The target is the multiple antibiotic resistance protein MarR from Ascidiaceihabitans.

Target sequence: MIGSDYPMHDSDPFAPLLNEDAFDKNFNIRVLRLASSLSTILQRSTLRDSNVTTQEYRILISIARHGAGHLRAISRKASMDAAHASRTMKAMQSKGWLDRNPDPTDKRLAVFSMTDQGRTAFMQVYPAAAKLSDDFSKLFTEDEVHHLCDMLDRARAYAATRLDDAGPAET

Starting binder sequence: PKYTREQLEKARDRLERMYDEKKAEREAAVAAGGEDDDQAWFARQEMDLYLEWIGMVVQRLEAQQ

A model of the two together, with the target as the first chain:
């Protein structure tokens, strides 16, 4: 028996690993598998006939939502590691979708913005991607969506504190 | 010890099979879509979890020798 309704002073991190039923209920695995499924649907259905990859789409929607920014800000908002975001954004710059300009306050940093070509590419795929997200929300009642988003926001906030405590990634 | 050697060996073997399965999935995704493919990235995240957990189980097995 594993879960919050069975409080223990001395929780055992091995118990989920030794019990297949408890392992399948592991939060991290369930979240990763859902994210993988959603990405597969986006890649192989919504974006299939476009020249926009799922990574490129995540960067485009991040910039559309939050505006131009530095690599680190864009990567955090797109939920991508910095190295992967950097490679993707360089490819997008080569496609003419992003402009890169020095930050006037710190010329060692670059500010990335969406071009007219980037906006065109984004708008070719965004309506279908937005509908996919909306369709998934309709699996639940409005209250269920609210509670799920609240729980996910709490999990993300906790993860952010752990990332701040862990420091920069080592590769 | 809290867990028998047999329980730990079973867990290690299961986790290693899960790791190998995800490694094959990652390799297939890279072949189809390159190193930056999303499915390759997600498979890598699961592989990293399995490696961490395998290490924890192996450490416990070595402590019981």
């Amino acid at each position: 028996m594993i879960g919050s309704d069975y409080p223990m002073h001395d929780s055992d991190p091995f118990a989920p690993l030794l019990n297949e039923d408890a392992f399948d209920k592991n939060f991290n695995i369930r979240v990763l598998r859902l994210a993988s499924s959603l990405s597969t649907i986006l890649q192989r259905s919504t974006l299939r006939d476009s020249n926009v990859t799922t990574q490129e789409y995540r960067i485009l929607i991040s910039i559309a939502r939050h505006g131009a920014g530095h690599l680190r800000a864009i990567s955090r908002k797109a939920s991508m590691d910095a190295a992967h975001a950097s490679r993707t954004m360089k490819a997008m710059q080569s496609k003419g979708w992003l402009d890169r300009n020095p930050d006037p306050t710190d010329k060692r940093l670059a500010v990335f913005s969406m071009t007219d070509q980037g906006r065109t590419a984004f708008m070719q795929v965004y309506p279908a991607a937005a509908k996919l997200s909306d369709d998934f929300s309709k699996l639940f009642t409005e209250d269920e969506v609210h509670h799920l988003c609240d729980m996910l926001d709490r999990a993300r906030a906790y993860a952010a504190t752990r990332l701040d405590d862990a420091g920069p990634a080592e590769t | 010890p809290k867990y028998t050697r047999e329980q730990l060996e079973k867990a290690r073997d299961r986790l290693e099979r899960m790791y190998d399965e995800k490694k094959a999935e990652r390799e297939a995704a890279v072949a189809a879509g390159g190193e930056d493919d999303d499915q390759a990235w997600f498979a890598r995240q699961e592989m990293d979890l399995y490696l961490e957990w395998i290490g924890m189980v192996v450490q416990r097995l070595e402590a019981q020798q």

All structures and binding outcomes here are computed predictions, with no measurements behind them.

After K2Q, the binder was predicted to bind as before. Lys2, in the binder's opening loop, had formed a salt bridge with the target's Asp12. Neutral Gln2 made no steady contact, but the binder's Pro1 settled against Asp12 and its Leu15 against the target's Leu17. The charge pair appeared dispensable, and the starting design remained the running best.

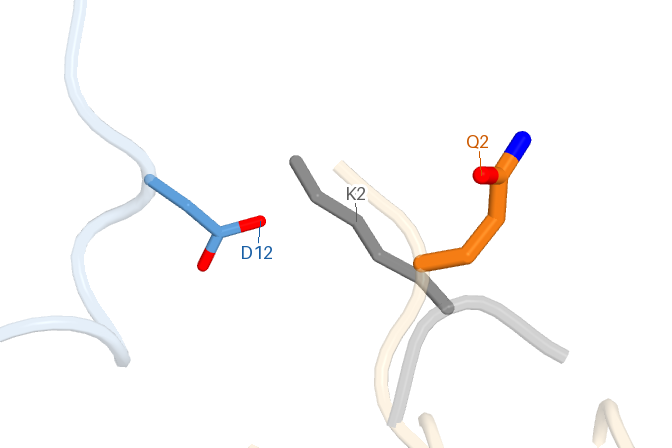
K2Q beside the target's Asp12, with the old side chain in gray, the new one in orange and target residues in blue. In every panel, a dashed line is a polar contact in that particular model; a bond that most other predictions lack is treated as absent in the text.

Relative to the running best, E46K made the predicted interaction much weaker. Glu46, on the binder's second helix, had paired with the target's Arg33. With lysine there, the binder could not be placed reliably on the target. Replacing an attraction with two neighboring positive charges was the likely cause, and Glu46 stayed.

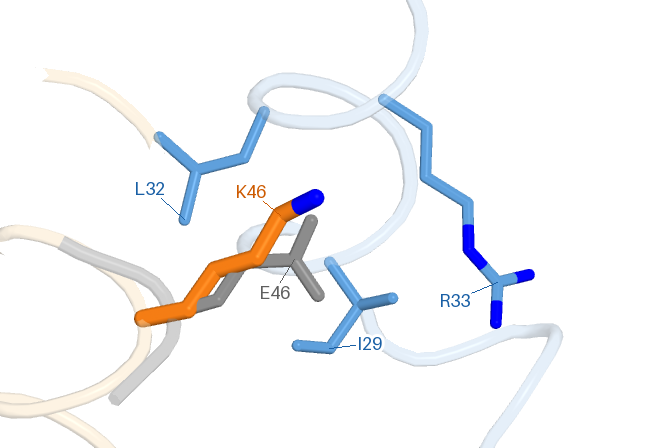
E46K with the target's Ile29, Leu32 and Arg33.

Together, D37E and W53D left the binder's expected potency about the same. Trp53, on the second helix, had lain against the target's Leu17, Phe23, Asn26 and Ile29, whereas the small, charged Asp53 reached only Leu17. In the loop before that helix, Asp37 had only grazed the target, while Glu37 hydrogen-bonded to the target's His84 and the neighboring Asp36 lost its hold on His84 and Arg87. The new loop contact may have offset the lost ring, but the contacts did not clearly explain such tolerance. Neither substitution was kept.

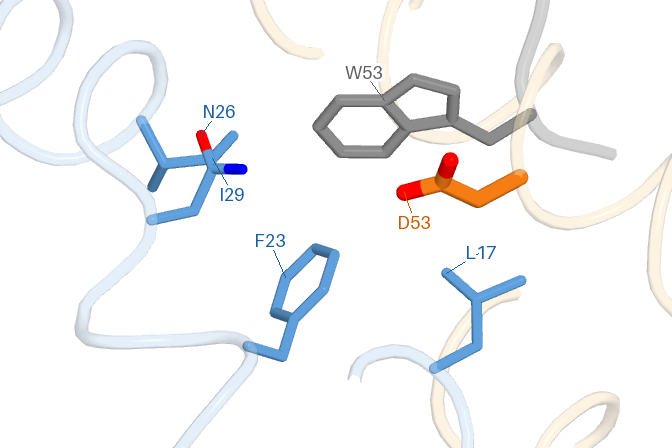
W53D with the target's Leu17, Phe23, Asn26 and Ile29.

With D38Y and W53F in place, the binder plausibly bound the target worse, in a prediction that gave no dependable arrangement of the two chains. Asp38, at the start of the binder's second helix, had hydrogen-bonded to the target's Ser39, Thr54 and Gln55 and paired with its Arg58. A bulky tyrosine may have fitted that polar site poorly, but the binder's ring at position 53 shrank at the same time, so the blame could not be assigned. Both were dropped.

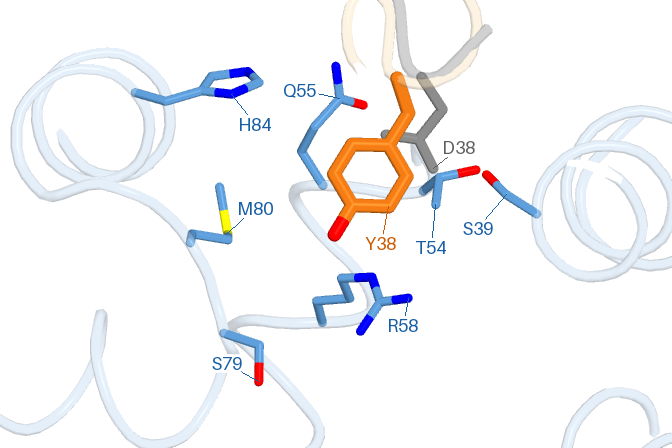
D38Y with target residues including Ser39, Thr54, Gln55 and Arg58.

With L15D and F42W, the modelled complex seemed more loosely bound, and its geometry was again uncertain. Leu15, on the binder's first helix, had brushed the target's Phe23, and Phe42, on the second, had rested on the target's Ala35, Ser36 and Ser39. Either a charge beside an aromatic ring or an oversized side chain against the target's helix could have been responsible. The design was set aside.

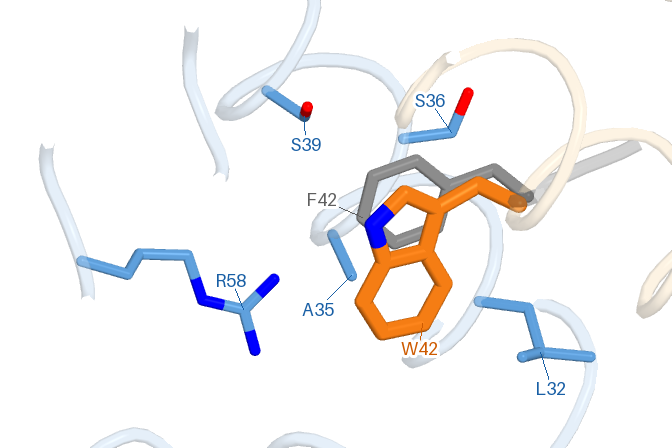
F42W with the target's Leu32, Ala35, Ser36, Ser39 and Arg58.

After D36E and D38N, the binder was expected to bind more loosely. In the binder's loop, Glu36 kept the salt bridge to the target's Arg87 but lost Asp36's contacts with Gln55 and His84. The binder's Asn38 still hydrogen-bonded to the target's Ser39 and Gln55 but had no charge to offer Arg58. Either loss could have mattered, and the starting design stood.

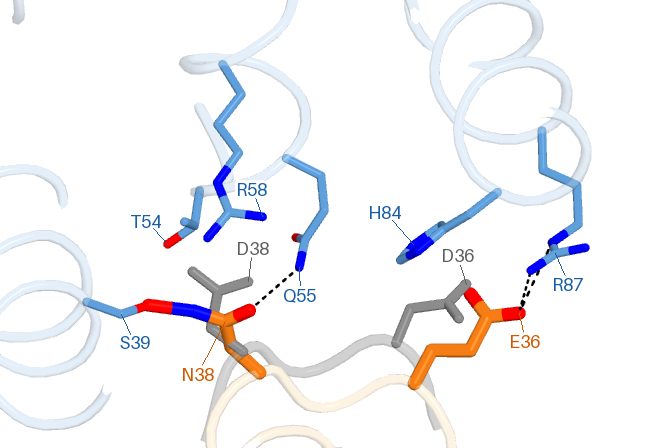
D38N and D36E with the target's Ser39, Thr54, Gln55, Arg58, His84 and Arg87.

Relative to the running best, D38E and Y50L made the computed interaction stronger. The binder's Glu38 held the Arg58 salt bridge and the hydrogen bonds to Ser39 and Thr54, though not the one to Gln55. Further along the helix, Leu50 stayed on the target's Phe23 while giving up the tyrosine's contact with Ile29 and hydrogen bond to Arg33. The binder's Phe42, Leu49 and Trp53 gained contacts with the target's Leu32, Phe23 and Ala22, respectively. This suggested that the helix had settled more comfortably, although neither substitution could claim the gain alone. The design became the running best.

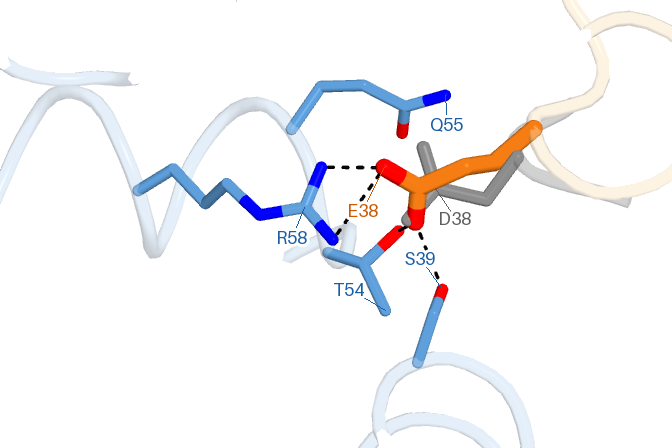
D38E with the target's Ser39, Thr54, Gln55 and Arg58.

E38L with L49V rendered the binder neither more nor less potent in the prediction. Val49 touched the target's Phe23 and Ile29, as Leu49 had. The binder's Leu38 lost the glutamate's hydrogen bonds and salt bridge and merely skimmed the target's Ser39. The contacts did not explain why this cost so little, but the Arg58 pairing was evidently not required in every design. Neither substitution was carried forward.

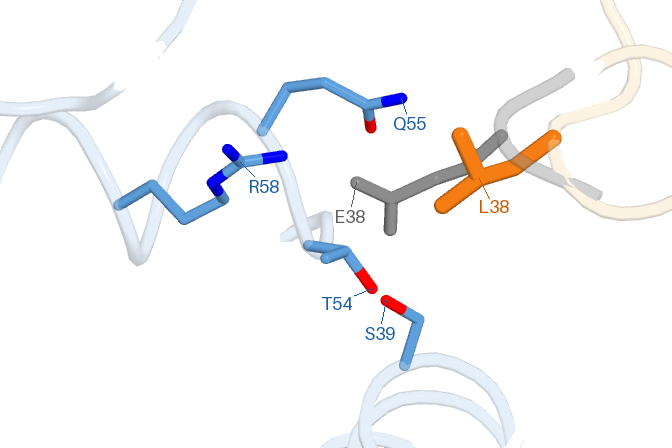
E38L with the target's Ser39, Thr54, Gln55 and Arg58.

With Q7M and R14S on its first helix, the binder was expected to bind the target about the same. Met7, like Gln7, hardly reached the target's Leu18. Arg14 had hydrogen-bonded to the backbone of the target's Leu17 and leaned on Glu20, and the short serine only grazed Glu20, while the binder's Leu15 gained contact with Phe23. The arginine's contacts seemed replaceable, and the running best was unchanged.

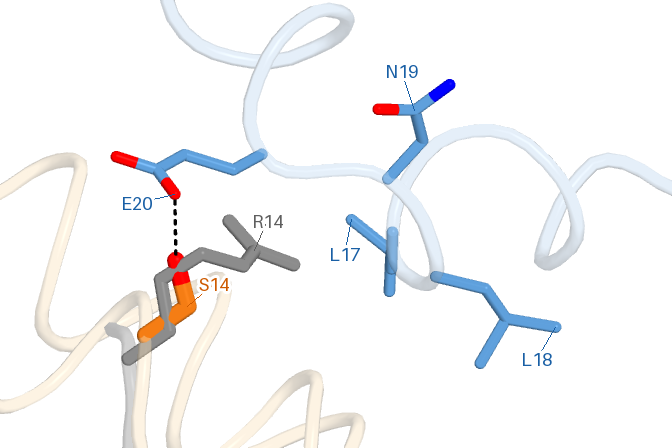
R14S with the target's Leu17, Leu18, Asn19 and Glu20.

With L8A and L49F, the modelled complex seemed more tightly bound. On the binder's first helix, Ala8 gave up the leucine's contact with the target's Phe14. On the second, Phe49 kept the target's Phe23 and Ile29 and extended to Asn28 and Leu32. The binder's Arg14 traded its hydrogen bond to the backbone of the target's Leu17 for ones to the backbone of Leu18, Asn19 and Glu20, while Lys2 and Tyr3 lost their polar links to the target's Asp12. Fuller coverage of a largely hydrophobic patch by the new ring was a reasonable explanation, though Ala8 may have contributed. Both substitutions entered the running best.

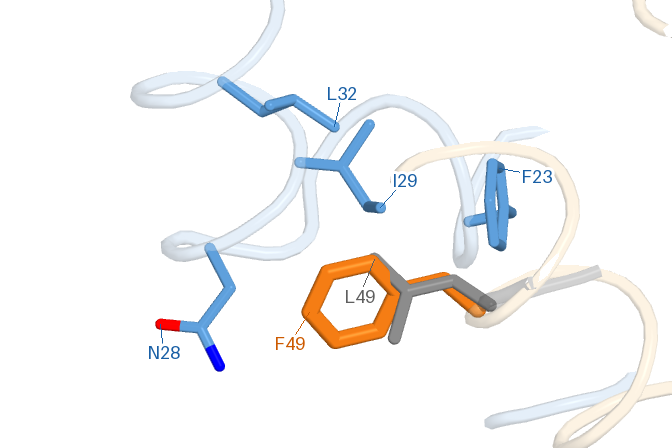
L49F with the target's Phe23, Asn28, Ile29 and Leu32.

After L50M and E52R, the binder was predicted to bind more loosely. Met50 lay against the target's Phe23 just as Leu50 had, and the binder's position 52 made no steady contact with either side chain. These contacts offered little explanation. Methionine's flexibility or the added positive charge near an arginine-bearing target helix might have been the cost. Both were discarded.

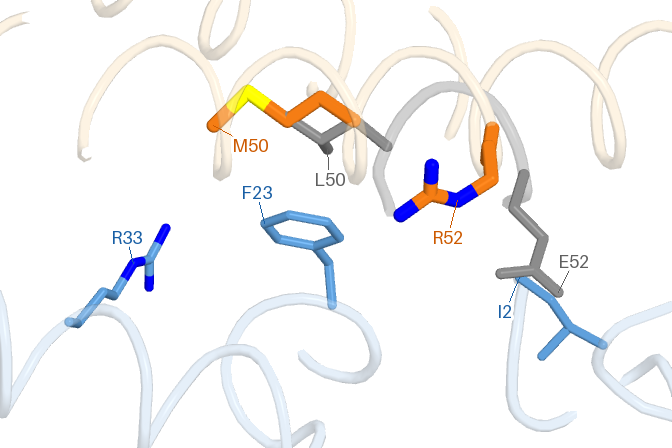
L50M and E52R with the target's Ile2, Phe23 and Arg33.

Relative to the running best, Q39Y made the predicted interaction stronger. Gln39, early in the binder's second helix, had hydrogen-bonded to the target's Ser36, Ser39 and Thr40, yet Tyr39 only lightly touched Ser36, Thr40 and Arg44. The adjoining binder loop changed partners. Asp36 left the target's His84 and Arg87 and made a backbone hydrogen bond to Gln43, while Asp37 formed a salt bridge with Arg44. The benefit therefore seemed indirect, arising from how the loop sat. This design became the running best.

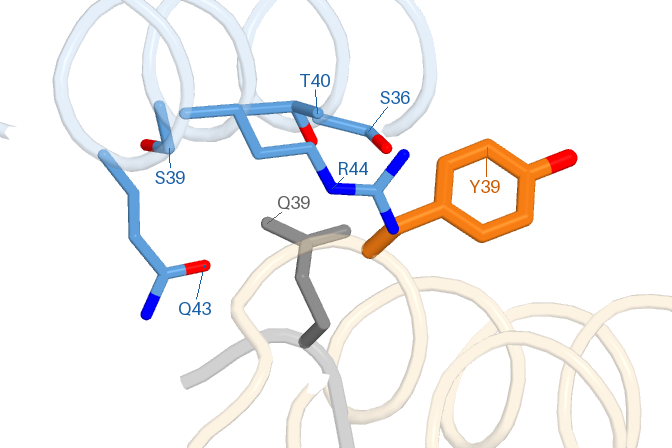
Q39Y with the target's Ser36, Ser39, Thr40, Gln43 and Arg44.

F49H left the binder's computed potency essentially unchanged. The smaller, more polar ring kept contact with the target's Phe23 and Ile29 but no longer reached Leu32. That extra reach was apparently not essential, which cautioned against crediting it with the earlier gain. The binder retained Phe49.

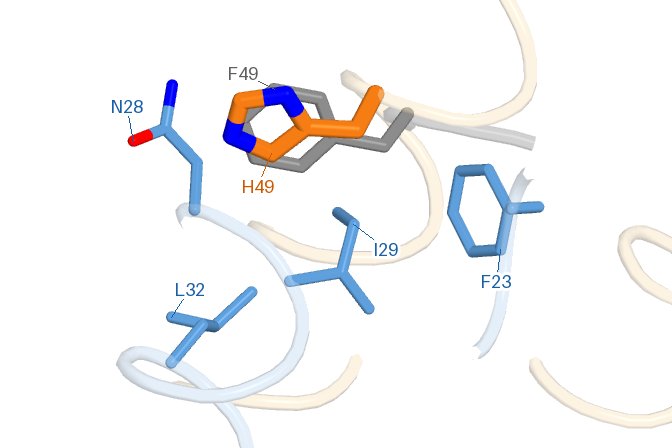
F49H with the target's Phe23, Asn28, Ile29 and Leu32.

With E38D and F49Y in place, the binder was expected to bind the target worse. Its Asp38 kept the Arg58 salt bridge and hydrogen-bonded to Ser39, Thr54 and Gln55, but lost the glutamate's packing and backbone hydrogen bond with the target's Gln43. Its Tyr49 covered the same target residues as phenylalanine, plus Asn28. The shorter acid or a hydroxyl on a hydrophobic patch may have been the cost, and neither was adopted.

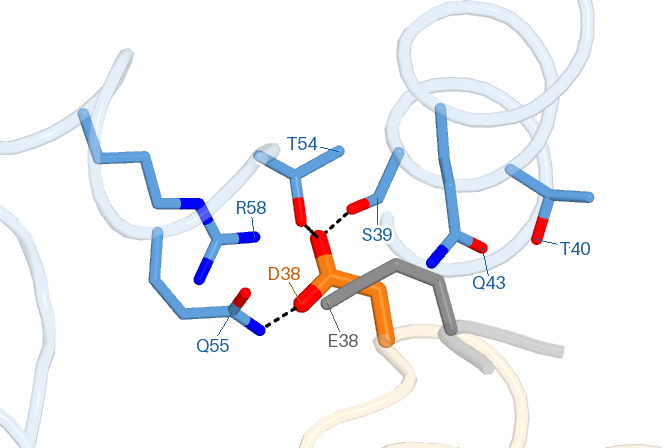
E38D with the target's Ser39, Thr40, Gln43, Thr54, Gln55 and Arg58.

With E38V and Q45R, the modelled complex seemed far more loosely bound. The binder's Val38 touched the target's Ser39 and Gln43 without any polar bonds, and Asp36 also lost its hydrogen bond to Gln43. Arg45 rested on the target's Leu32, as the binder's Gln45 had. Since leucine had been tolerated at position 38, lost charge alone was an incomplete explanation. Valine's branching, which suits helices poorly, or the new positive charge near the target's Arg33 may have added to the damage. The design was rejected.

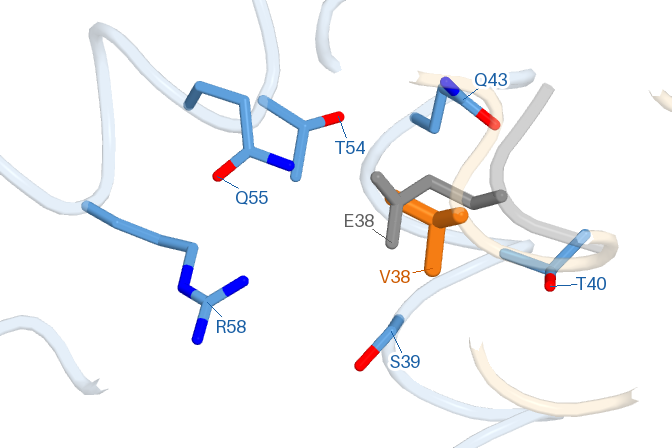
E38V with the target's Ser39, Thr40, Gln43, Thr54, Gln55 and Arg58.

After E38N alone, the binder was predicted to bind more loosely. Its Asn38 hydrogen-bonded to the target's Ser39 and Thr54 and kept the backbone link to Gln43, but lost Gln55 and the Arg58 salt bridge. One reading consistent with the leucine result was that a neutral polar group lost the charge attraction while still paying to shed water. Glu38 stayed.

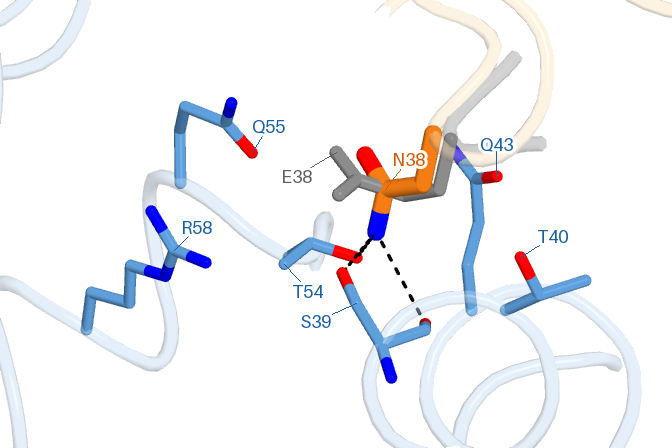
E38N with the target's Ser39, Thr40, Gln43, Thr54, Gln55 and Arg58.

Relative to the running best, W53Y made the computed interaction weaker. Tyr53 stayed on the target's Leu17 and Phe23 and hydrogen-bonded to Asn26, but lost Ala22, and the binder's Leu15 slipped off Phe23. Tryptophan probably fitted this arrangement better. Size alone was not a sufficient reason, because aspartate had been tolerated here alongside D37E in the starting design. Trp53 was retained.

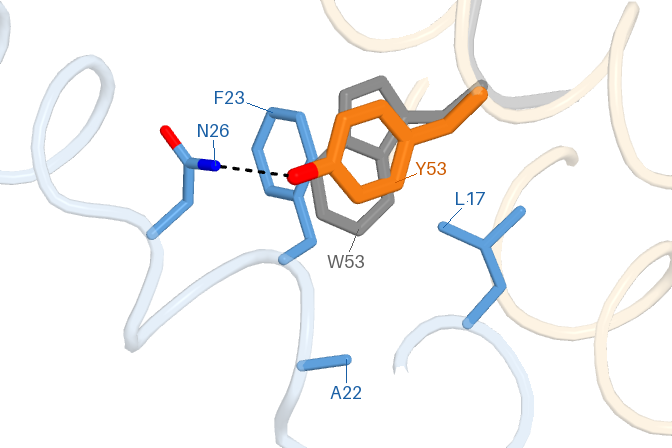
W53Y with the target's Leu17, Ala22, Phe23 and Asn26.

The best design overall carried L8A, D38E, Q39Y, L49F and Y50L. It was predicted to bind far better than the starting design, with a confidently modelled interface.

Final binder sequence: PKYTREQAEKARDRLERMYDEKKAEREAAVAAGGEDDEYAWFARQEMDFLLEWIGMVVQRLEAQQ

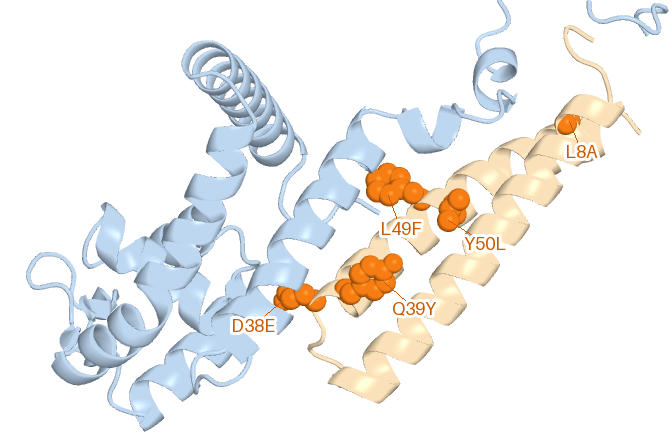
The whole final complex, with the target in pale blue, the binder in pale orange and side chains that differ from the start as orange spheres.

The predictions favored a binder whose second helix laid hydrophobic side chains along the target. Phe42 covered the target's Leu32, Ala35, Ser36 and Ser39, while Phe49, Leu50 and Trp53 gathered around the target's Phe23, helped by Leu15 and Met18 from the first helix. Position 49 also accepted histidine, whereas position 53 preferred tryptophan to tyrosine.

The favored polar contacts set binder acids against target arginines: Glu46 with Arg33, Glu38 with Arg58, and Asp37 with Arg44 once Tyr39 was present. The binder's Lys2 and Arg14 appeared more negotiable. The clearest things to avoid were a positive charge at binder position 46 and asparagine at 38. Aspartate at 15, tyrosine or valine at 38, tryptophan at 42, and arginine at 45 or 52 were also suspect, though each was tested only alongside another substitution.